Tuning an antibody against a DUF2087 protein

Our target was a DUF2087 domain-containing protein from Lactobacillaceae. The site was a largely helical surface, joined by the target's N-terminus and a strand near its C-terminus, and the binder was an antibody Fv.

Target sequence: MTQGITAYLNDDGVLIQWPAKYHKKRDVIAYLASKFDSDKTYDEQDVNLVLRRWSDYADYPLLRRALVDFGLLTRDAYGRTYQLSSEVNSLEN

Starting antibody: VH: QVQLVQSGAEVKKPGASVKVSCKASGYTFTDSDIEWVRQAPRQGLEWMGEIFLDVGITRLNQKFKDRVTMTRDTSTSTVYMELSSLRSEDTAVYYCARDDDDESMAYWGQGTLVTVSS VL: DIVMTQTPLSLSVTPGQPASISCRSSQSFSDSDAPLFLYWYLHKPGQPPQLLIYEASNRASGVPDRFSGSGSGTDFTLKISRVEAEDVGVYYCMQDIHVPYTFGGGTKVEIK

In silico complex, binder last:
């Protein structure tokens, strides 16, 4: 049975559990990516601040790596700055 | 039961736009992601992009990025794909497909033929 | 983009005989030796594509056990142990690890 990402969030929209299944990991990572500003460049500490706000699951190196591996953030050649990937677009209702 | 029902066939002139709808039923609309795939005559399958319904973002194949828009209407359980600046090579059958857990594109709409001719 | 190369381009098979279709990716899915972001679809004439195999080796719901998938690294295989008339169509492999998701070029299976 398919479930939405709310199964992995608390009532405030904070991630409380890293999913076991690949597509659920992807959905959760897309959710975290939606909290990033497309016009901003982030250093690692800035990325961690966003993750601390939106995740009680505290393995931030894992989450940062997943954000890059799933292609939601891009990293510069030196691995020091991050941006929301250009193919990501926000929806309107 | 899960169904994806797409809008009917369209005939368009070069330079026009087309908007294909995909209405979902038989499940909670926002619980799964929707992919868009097309197939031109005598060609293979080509992924166009995806919409993360619960999250509210899309990812688009960069080949189409300036010409494709994906939107949703949660009140009608419908996703839309709009392709602008149509060319003859955009003639294809366009499919929406829904993931089912780890089964990528497990459920498909019936397809929408878009014909672009002068 | 990850290129998925299928061989052969077409197969003509006597009913009841086995068939084997190969798919090679231009990149290794190196973070995983087993489960793969590799899928197989069958596109029959007049129907939408149908998922057969997910994560390289798992049969989708309702798919007969004569279909099996295997592979790792860059090399993947779909096998049909006994081809039946209803198996006619074009088979596609697909990867969903890197955007854009990409399909192989297809393998047409026909009955002799």

All the structures and binding outcomes here were computed, and none was measured. H: and L: mark the antibody's heavy and light chains, each numbered sequentially, and residues without a prefix are the target's.

In the starting model, acidic side chains from both chains surrounded Arg26. The second heavy-chain loop lay across Ala30, Tyr31 and the strand around Asn89, while the third reached Thr2, Lys21 and His23.

We began with L:L36Q, and the complex was predicted to bind far less tightly than the starting design. L:Leu36 had no stable contact with the target, yet with glutamine there the antibody could not be placed reliably. The contacts did not explain why.

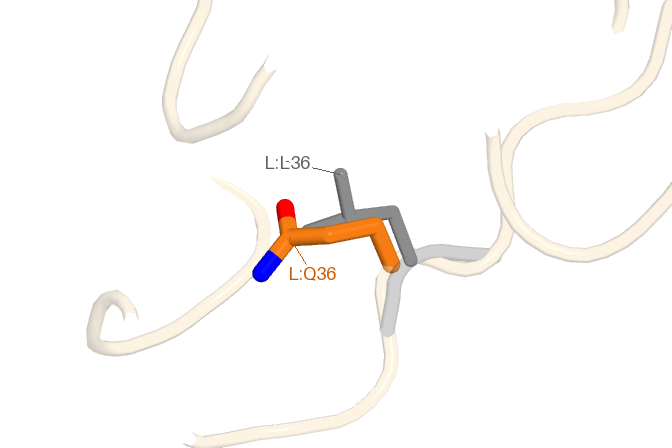
L:L36Q on the earlier pose, old side chain gray and new orange, with no target residue (blue in other close-ups) near enough to draw. In every panel, a dashed line is a polar contact in that particular model; the text goes by what most predictions agree on, which may be fewer bonds.

Round two combined H:E35W, H:D100Y and H:S104F, and the computed association was strongly disfavored. H:Glu35 had formed a salt bridge with Arg26, H:Asp100 had hydrogen-bonded to Thr2, and H:Ser104 had grazed His23. No dependable pose emerged. Lost charge and added bulk were both plausible causes.

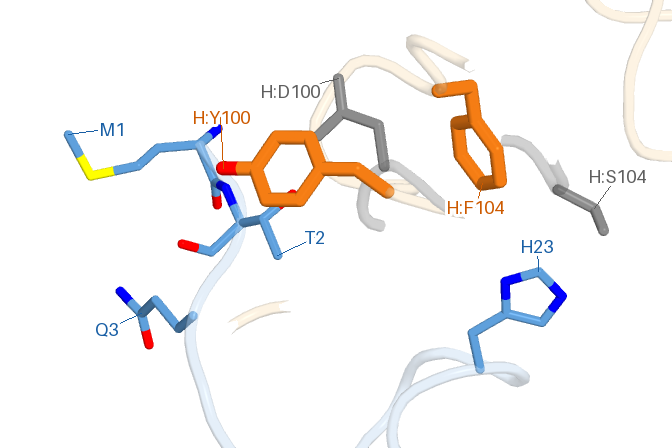
H:S104F and H:D100Y on the earlier pose, near Thr2 and His23.

Next, H:S32T, L:Y39L and L:D96Q made for a far worse predicted binder, with no convincing placement. The first two positions had only brushed the target, whereas L:Asp96 had engaged Tyr22, His23 and Arg26. That made its lost charge a suspect, though it was not tested alone.

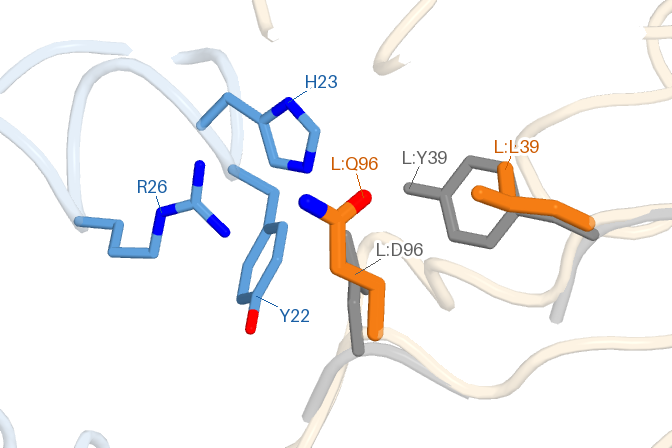
L:D96Q and L:Y39L on the earlier pose, with Tyr22, His23 and Arg26.

In round four, the H:D102Q variant was predicted to bind much less tightly. The aspartate had rested against Lys21 and hydrogen-bonded to the backbone of His23, while glutamine left the pose uncertain. A negative charge beside that lysine probably mattered.

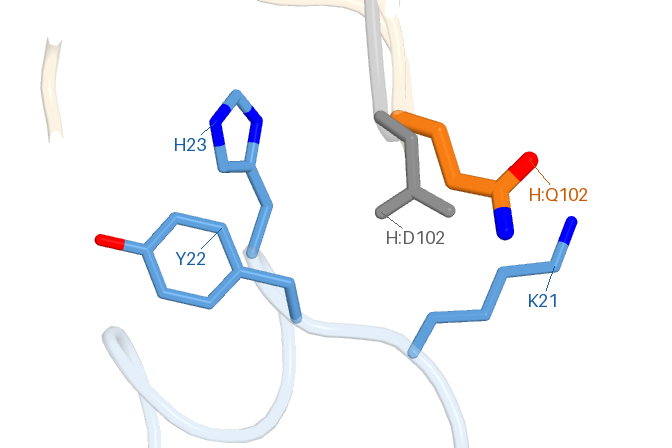
H:D102Q on the earlier pose, beside Lys21, Tyr22 and His23.

For the binder carrying L:F37Y, the modelled association was strongly disfavored. L:Phe37 had leaned on Tyr22, and one added hydroxyl left no reliable pose. Perhaps there was no room for it.

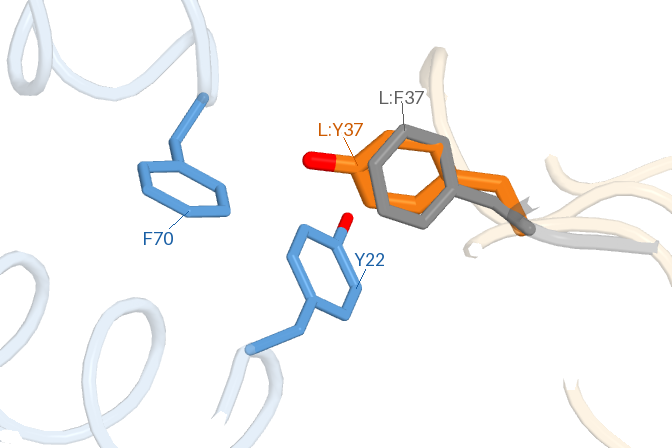
L:F37Y on the earlier pose, with Tyr22 and Phe70.

Round six brought H:S32G, H:F52V and L:D31E, which made for a far worse binder in the prediction, again without a settled pose. Of the three, only H:Phe52 had made substantial contact, covering Arg26 and Ala30. Valine may have been too small to replace that ring, although its effect was not isolated.

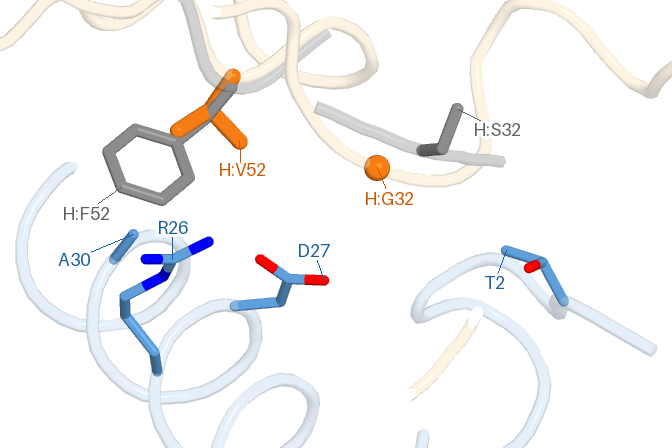
H:F52V and H:S32G on the earlier pose, with Thr2, Arg26 and Ala30.

Round seven tried H:D54Y, and the complex was predicted to bind more tightly than the running best, still the starting design. Aspartate had touched Ile5 and hydrogen-bonded to its backbone. Tyrosine gave up that bond but lay against Ile5, Thr6 and Tyr31, a largely nonpolar patch that likely suited a ring better than a charge. This became the running best.

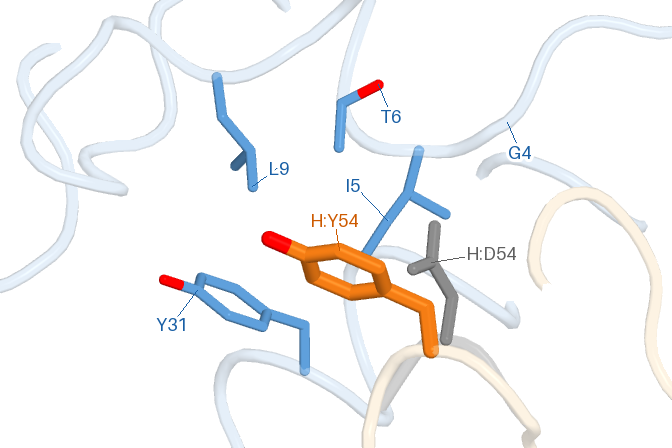
H:D54Y among Ile5, Thr6 and Tyr31.

With H:I57L, the computed association was on par with the running best. Leucine kept Val88 and exchanged Ala30 and Asn89 for Ser34 and Ser90. Elsewhere, a salt bridge to Lys21 appeared and the one from H:Glu50 to Arg26 vanished. Either aliphatic shape seemed acceptable, and isoleucine stayed.

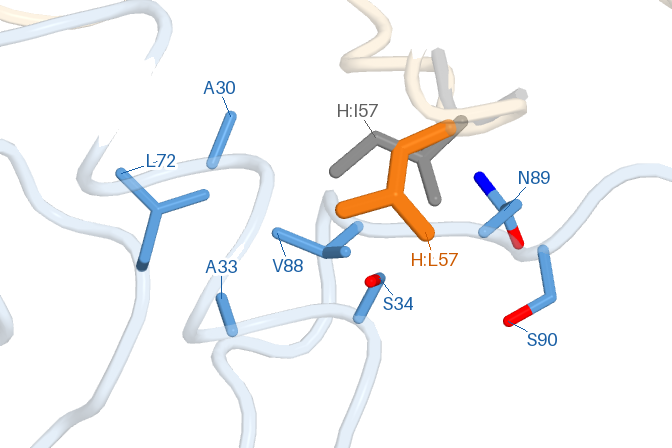
H:I57L with Ala30, Ser34, Val88 and Ser90.

In round nine, H:D102H made for a far worse predicted binder. The aspartate had paired with Lys21 and hydrogen-bonded to the backbone of Tyr22. Histidine instead met Lys24, in a different pose. Like the earlier glutamine, it suggested that this position needed its acid.

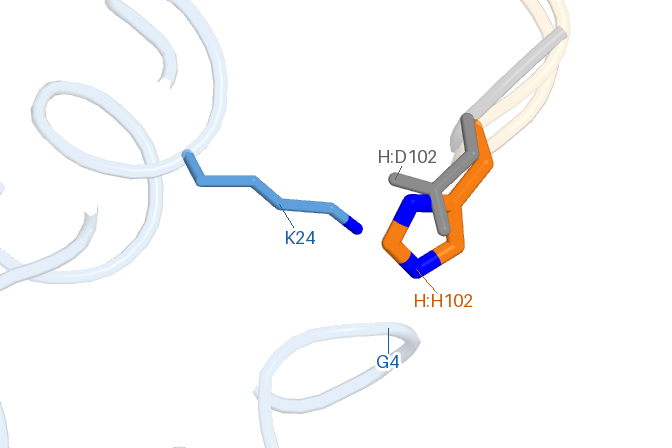
H:D102H with Gly4 and Lys24, the old binder overlaid on the new pose.

Round ten joined H:F52W, H:T58Q and L:F37Y, and the complex was expected to bind less tightly. Tryptophan traded contact with Arg26 for a hydrogen bond to Asp27, glutamine preserved the backbone bond to Asn89, and tyrosine only skimmed Tyr22. Both H:Glu35 and H:Glu50 lost their salt bridges to Arg26, which may have outweighed the new contacts.

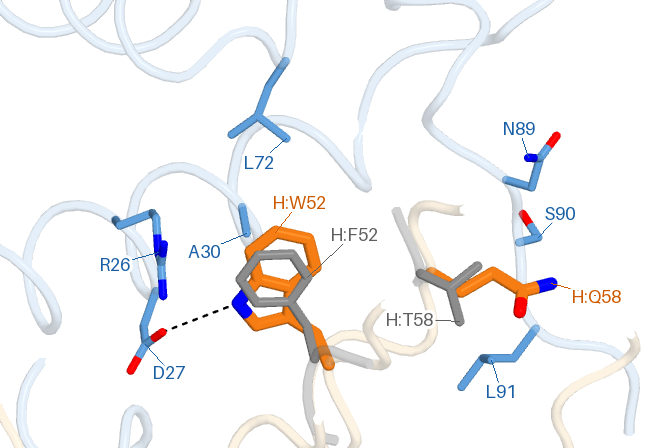
H:T58Q and H:F52W with Arg26, Asp27, Asn89 and Leu91.

For the binder carrying H:D33N, L:D33E and L:F37T, the predicted association was favored over the running best. H:Asp33 had sat close to the like charge of Asp27, and asparagine offered a hydrogen bond instead. L:Asp33 had made no lasting contact, but the longer glutamate reached Ala66 and Asp69 and formed a salt bridge with Arg65. Meanwhile, L:Thr37 let go of Tyr22, and L:Asp96 lost its bridge to Arg26. Relieved repulsion and a wider interface could each have helped. All three changes were carried forward.

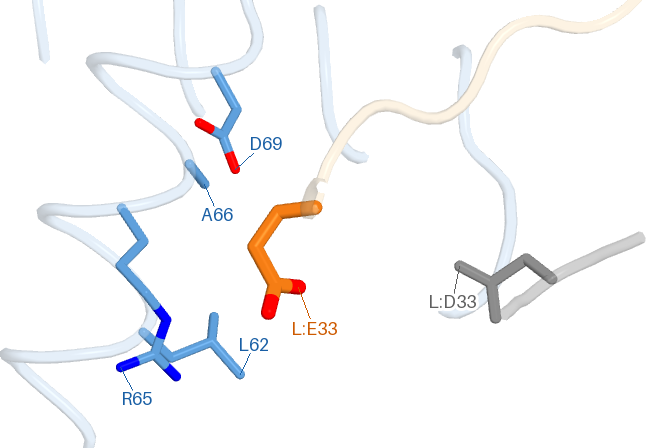
L:D33E with Arg65, Ala66 and Asp69, the old binder overlaid on the new pose.

In round twelve, H:Y54R made for a worse modelled binder. Where tyrosine had covered Ile5, Thr6 and Tyr31, arginine scarcely reached the first two. With both an acid and a base trailing tyrosine, this patch appeared to prefer an uncharged ring.

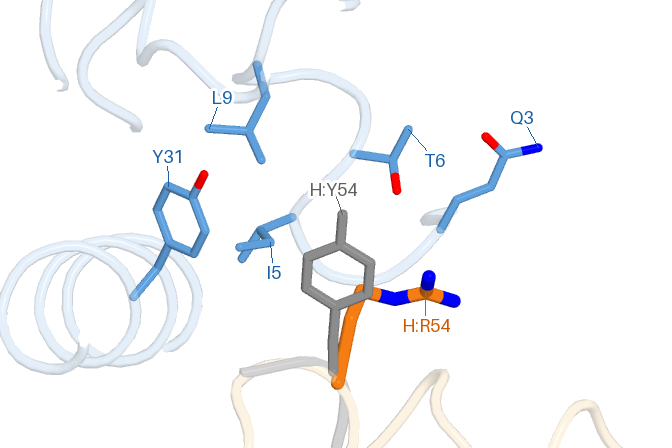
H:Y54R near Ile5, Thr6 and Tyr31.

The H:E50L variant came next and was predicted to bind less tightly. Leucine could not replace the salt bridge to Arg26, and some light-chain packing on Arg65 and Asp69 went too. That bridge had vanished harmlessly in round eight, so the cost may have come partly from putting a nonpolar group among charges.

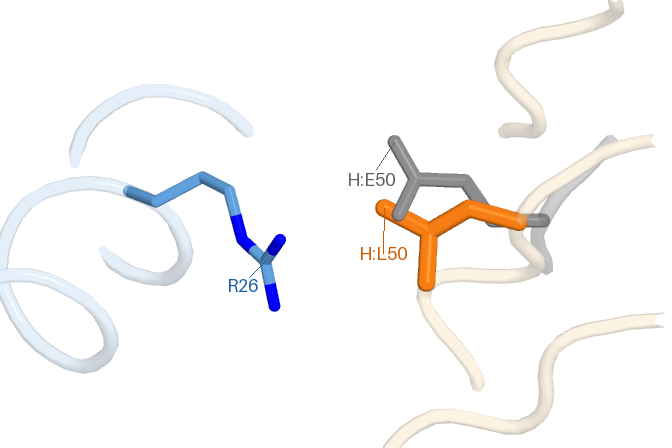
H:E50L beside Arg26.

With H:D101R, H:S104H and L:Y39H, the computed association was disfavored. Arginine paired with Asp27, where aspartate had paired with Lys21. H:His104 settled against His23, but L:His39 lost tyrosine's hydrogen bond to it, and H:Glu50 disengaged from Arg26. The new contacts apparently did not repay those lost.

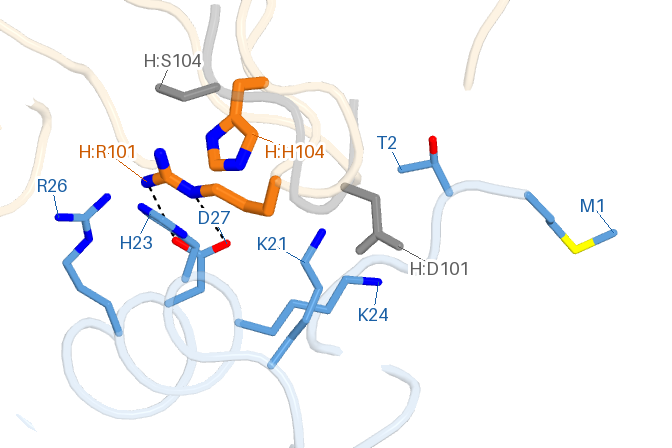
H:D101R and H:S104H with Lys21, His23, Lys24 and Asp27.

In round fifteen, H:R98V, H:S104T and L:E33D left predicted binding essentially unchanged. Valine lost the hydrogen bond to Thr2, threonine still only grazed His23, and the shorter acid fell away from Arg65 and its neighbors. New packing of H:Val2 and H:Tyr27 against Met1 may have compensated. The changes were not kept.

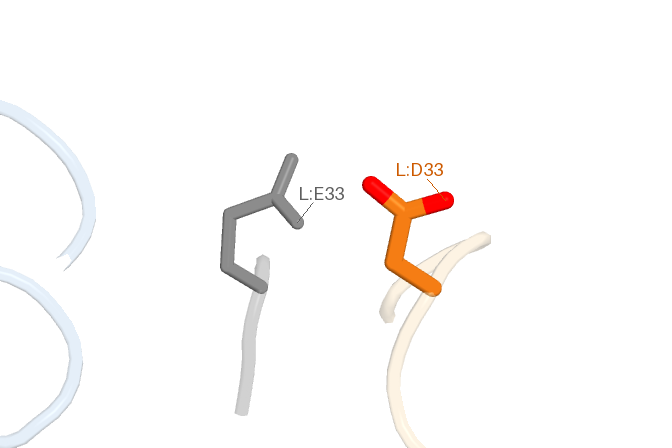
L:E33D, the old binder overlaid on the new pose, with no target residue near enough to draw.

With H:V55W, the complex was predicted to bind far less tightly. Tryptophan kept valine's contacts with Ala30 and Tyr31, adding Ile5 and a hydrogen bond to the backbone of Asp27. But H:Tyr54 came off Tyr31, and H:Asp101 lost its bridge to Lys21. The large ring probably crowded its neighbor and disturbed the wider fit.

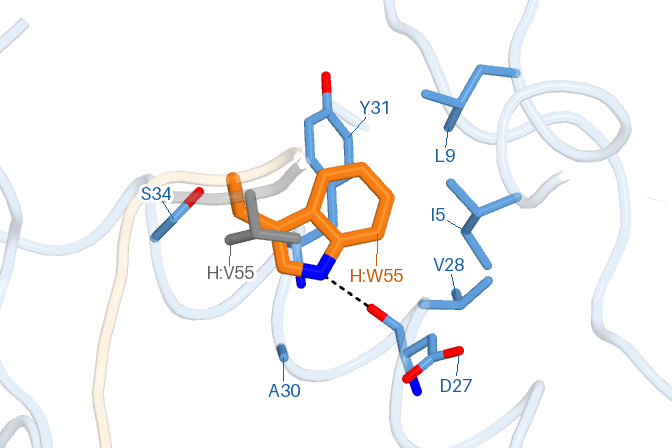
H:V55W among Ile5, Asp27, Ala30 and Tyr31.

For H:G56F, the modelled association was disfavored relative to the running best. Phenylalanine retained glycine's backbone bond to Leu91 and added packing on Leu91 and Asn93. However, H:Val55 and H:Ile57 both left Ala30, and H:Arg72 left Leu91, suggesting that the loop had shifted to make room.

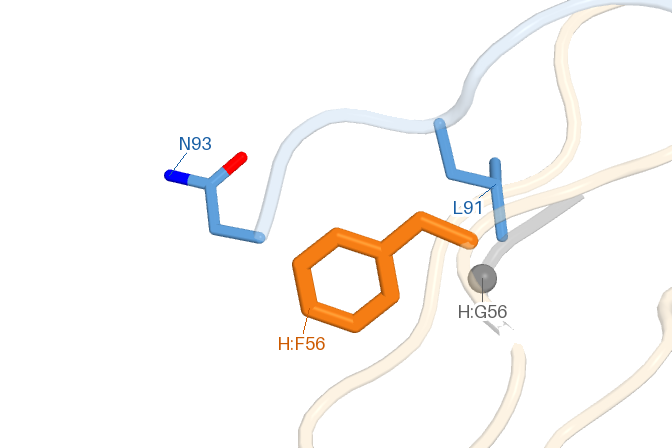
H:G56F beside Leu91 and Asn93.

The overall best was therefore the design from round eleven, carrying H:D33N, H:D54Y, L:D33E and L:F37T. It was predicted to bind far better than the start, with a confidently modelled interface.

Final antibody: VH: QVQLVQSGAEVKKPGASVKVSCKASGYTFTDSNIEWVRQAPRQGLEWMGEIFLYVGITRLNQKFKDRVTMTRDTSTSTVYMELSSLRSEDTAVYYCARDDDDESMAYWGQGTLVTVSS VL: DIVMTQTPLSLSVTPGQPASISCRSSQSFSDSEAPLTLYWYLHKPGQPPQLLIYEASNRASGVPDRFSGSGSGTDFTLKISRVEAEDVGVYYCMQDIHVPYTFGGGTKVEIK

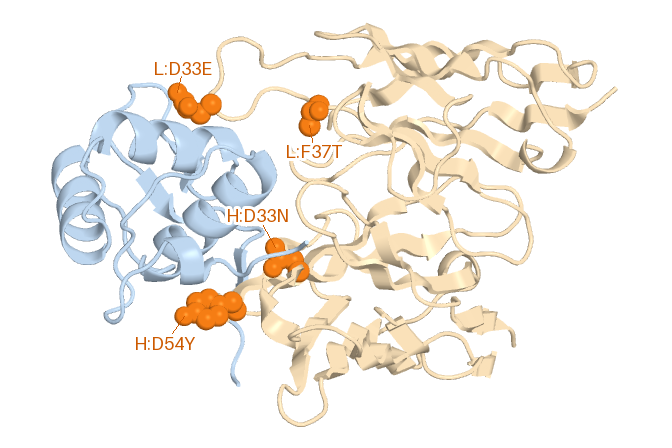
The final complex, target pale blue and binder pale orange, with the changed side chains as orange spheres.

So what did this target want? The predictions favored acids facing its basic residues: H:Glu35, H:Glu50 and H:Asp99 around Arg26, and H:Asp101 and especially H:Asp102 at Lys21. A neutral H:Asn33 beside Asp27 and a long acid, L:Glu33, toward Arg65 were favored as part of a group, though the Arg65 contact seemed replaceable.

In the second heavy-chain loop, the models favored H:Phe52 over Arg26 and Ala30, and most clearly tyrosine at H:54 against Ile5 and Tyr31. Beside those rings they preferred a compact H:Val55 and H:Gly56, accepted isoleucine or leucine at H:57, and kept backbone bonds to Glu87, Asn89 and Leu91. They argued against removing the acids at H:50 and H:102, placing glutamine at L:36 or tyrosine at L:37, and adding bulk at H:55 or H:56, where a larger side chain gained contacts while its neighbors lost theirs.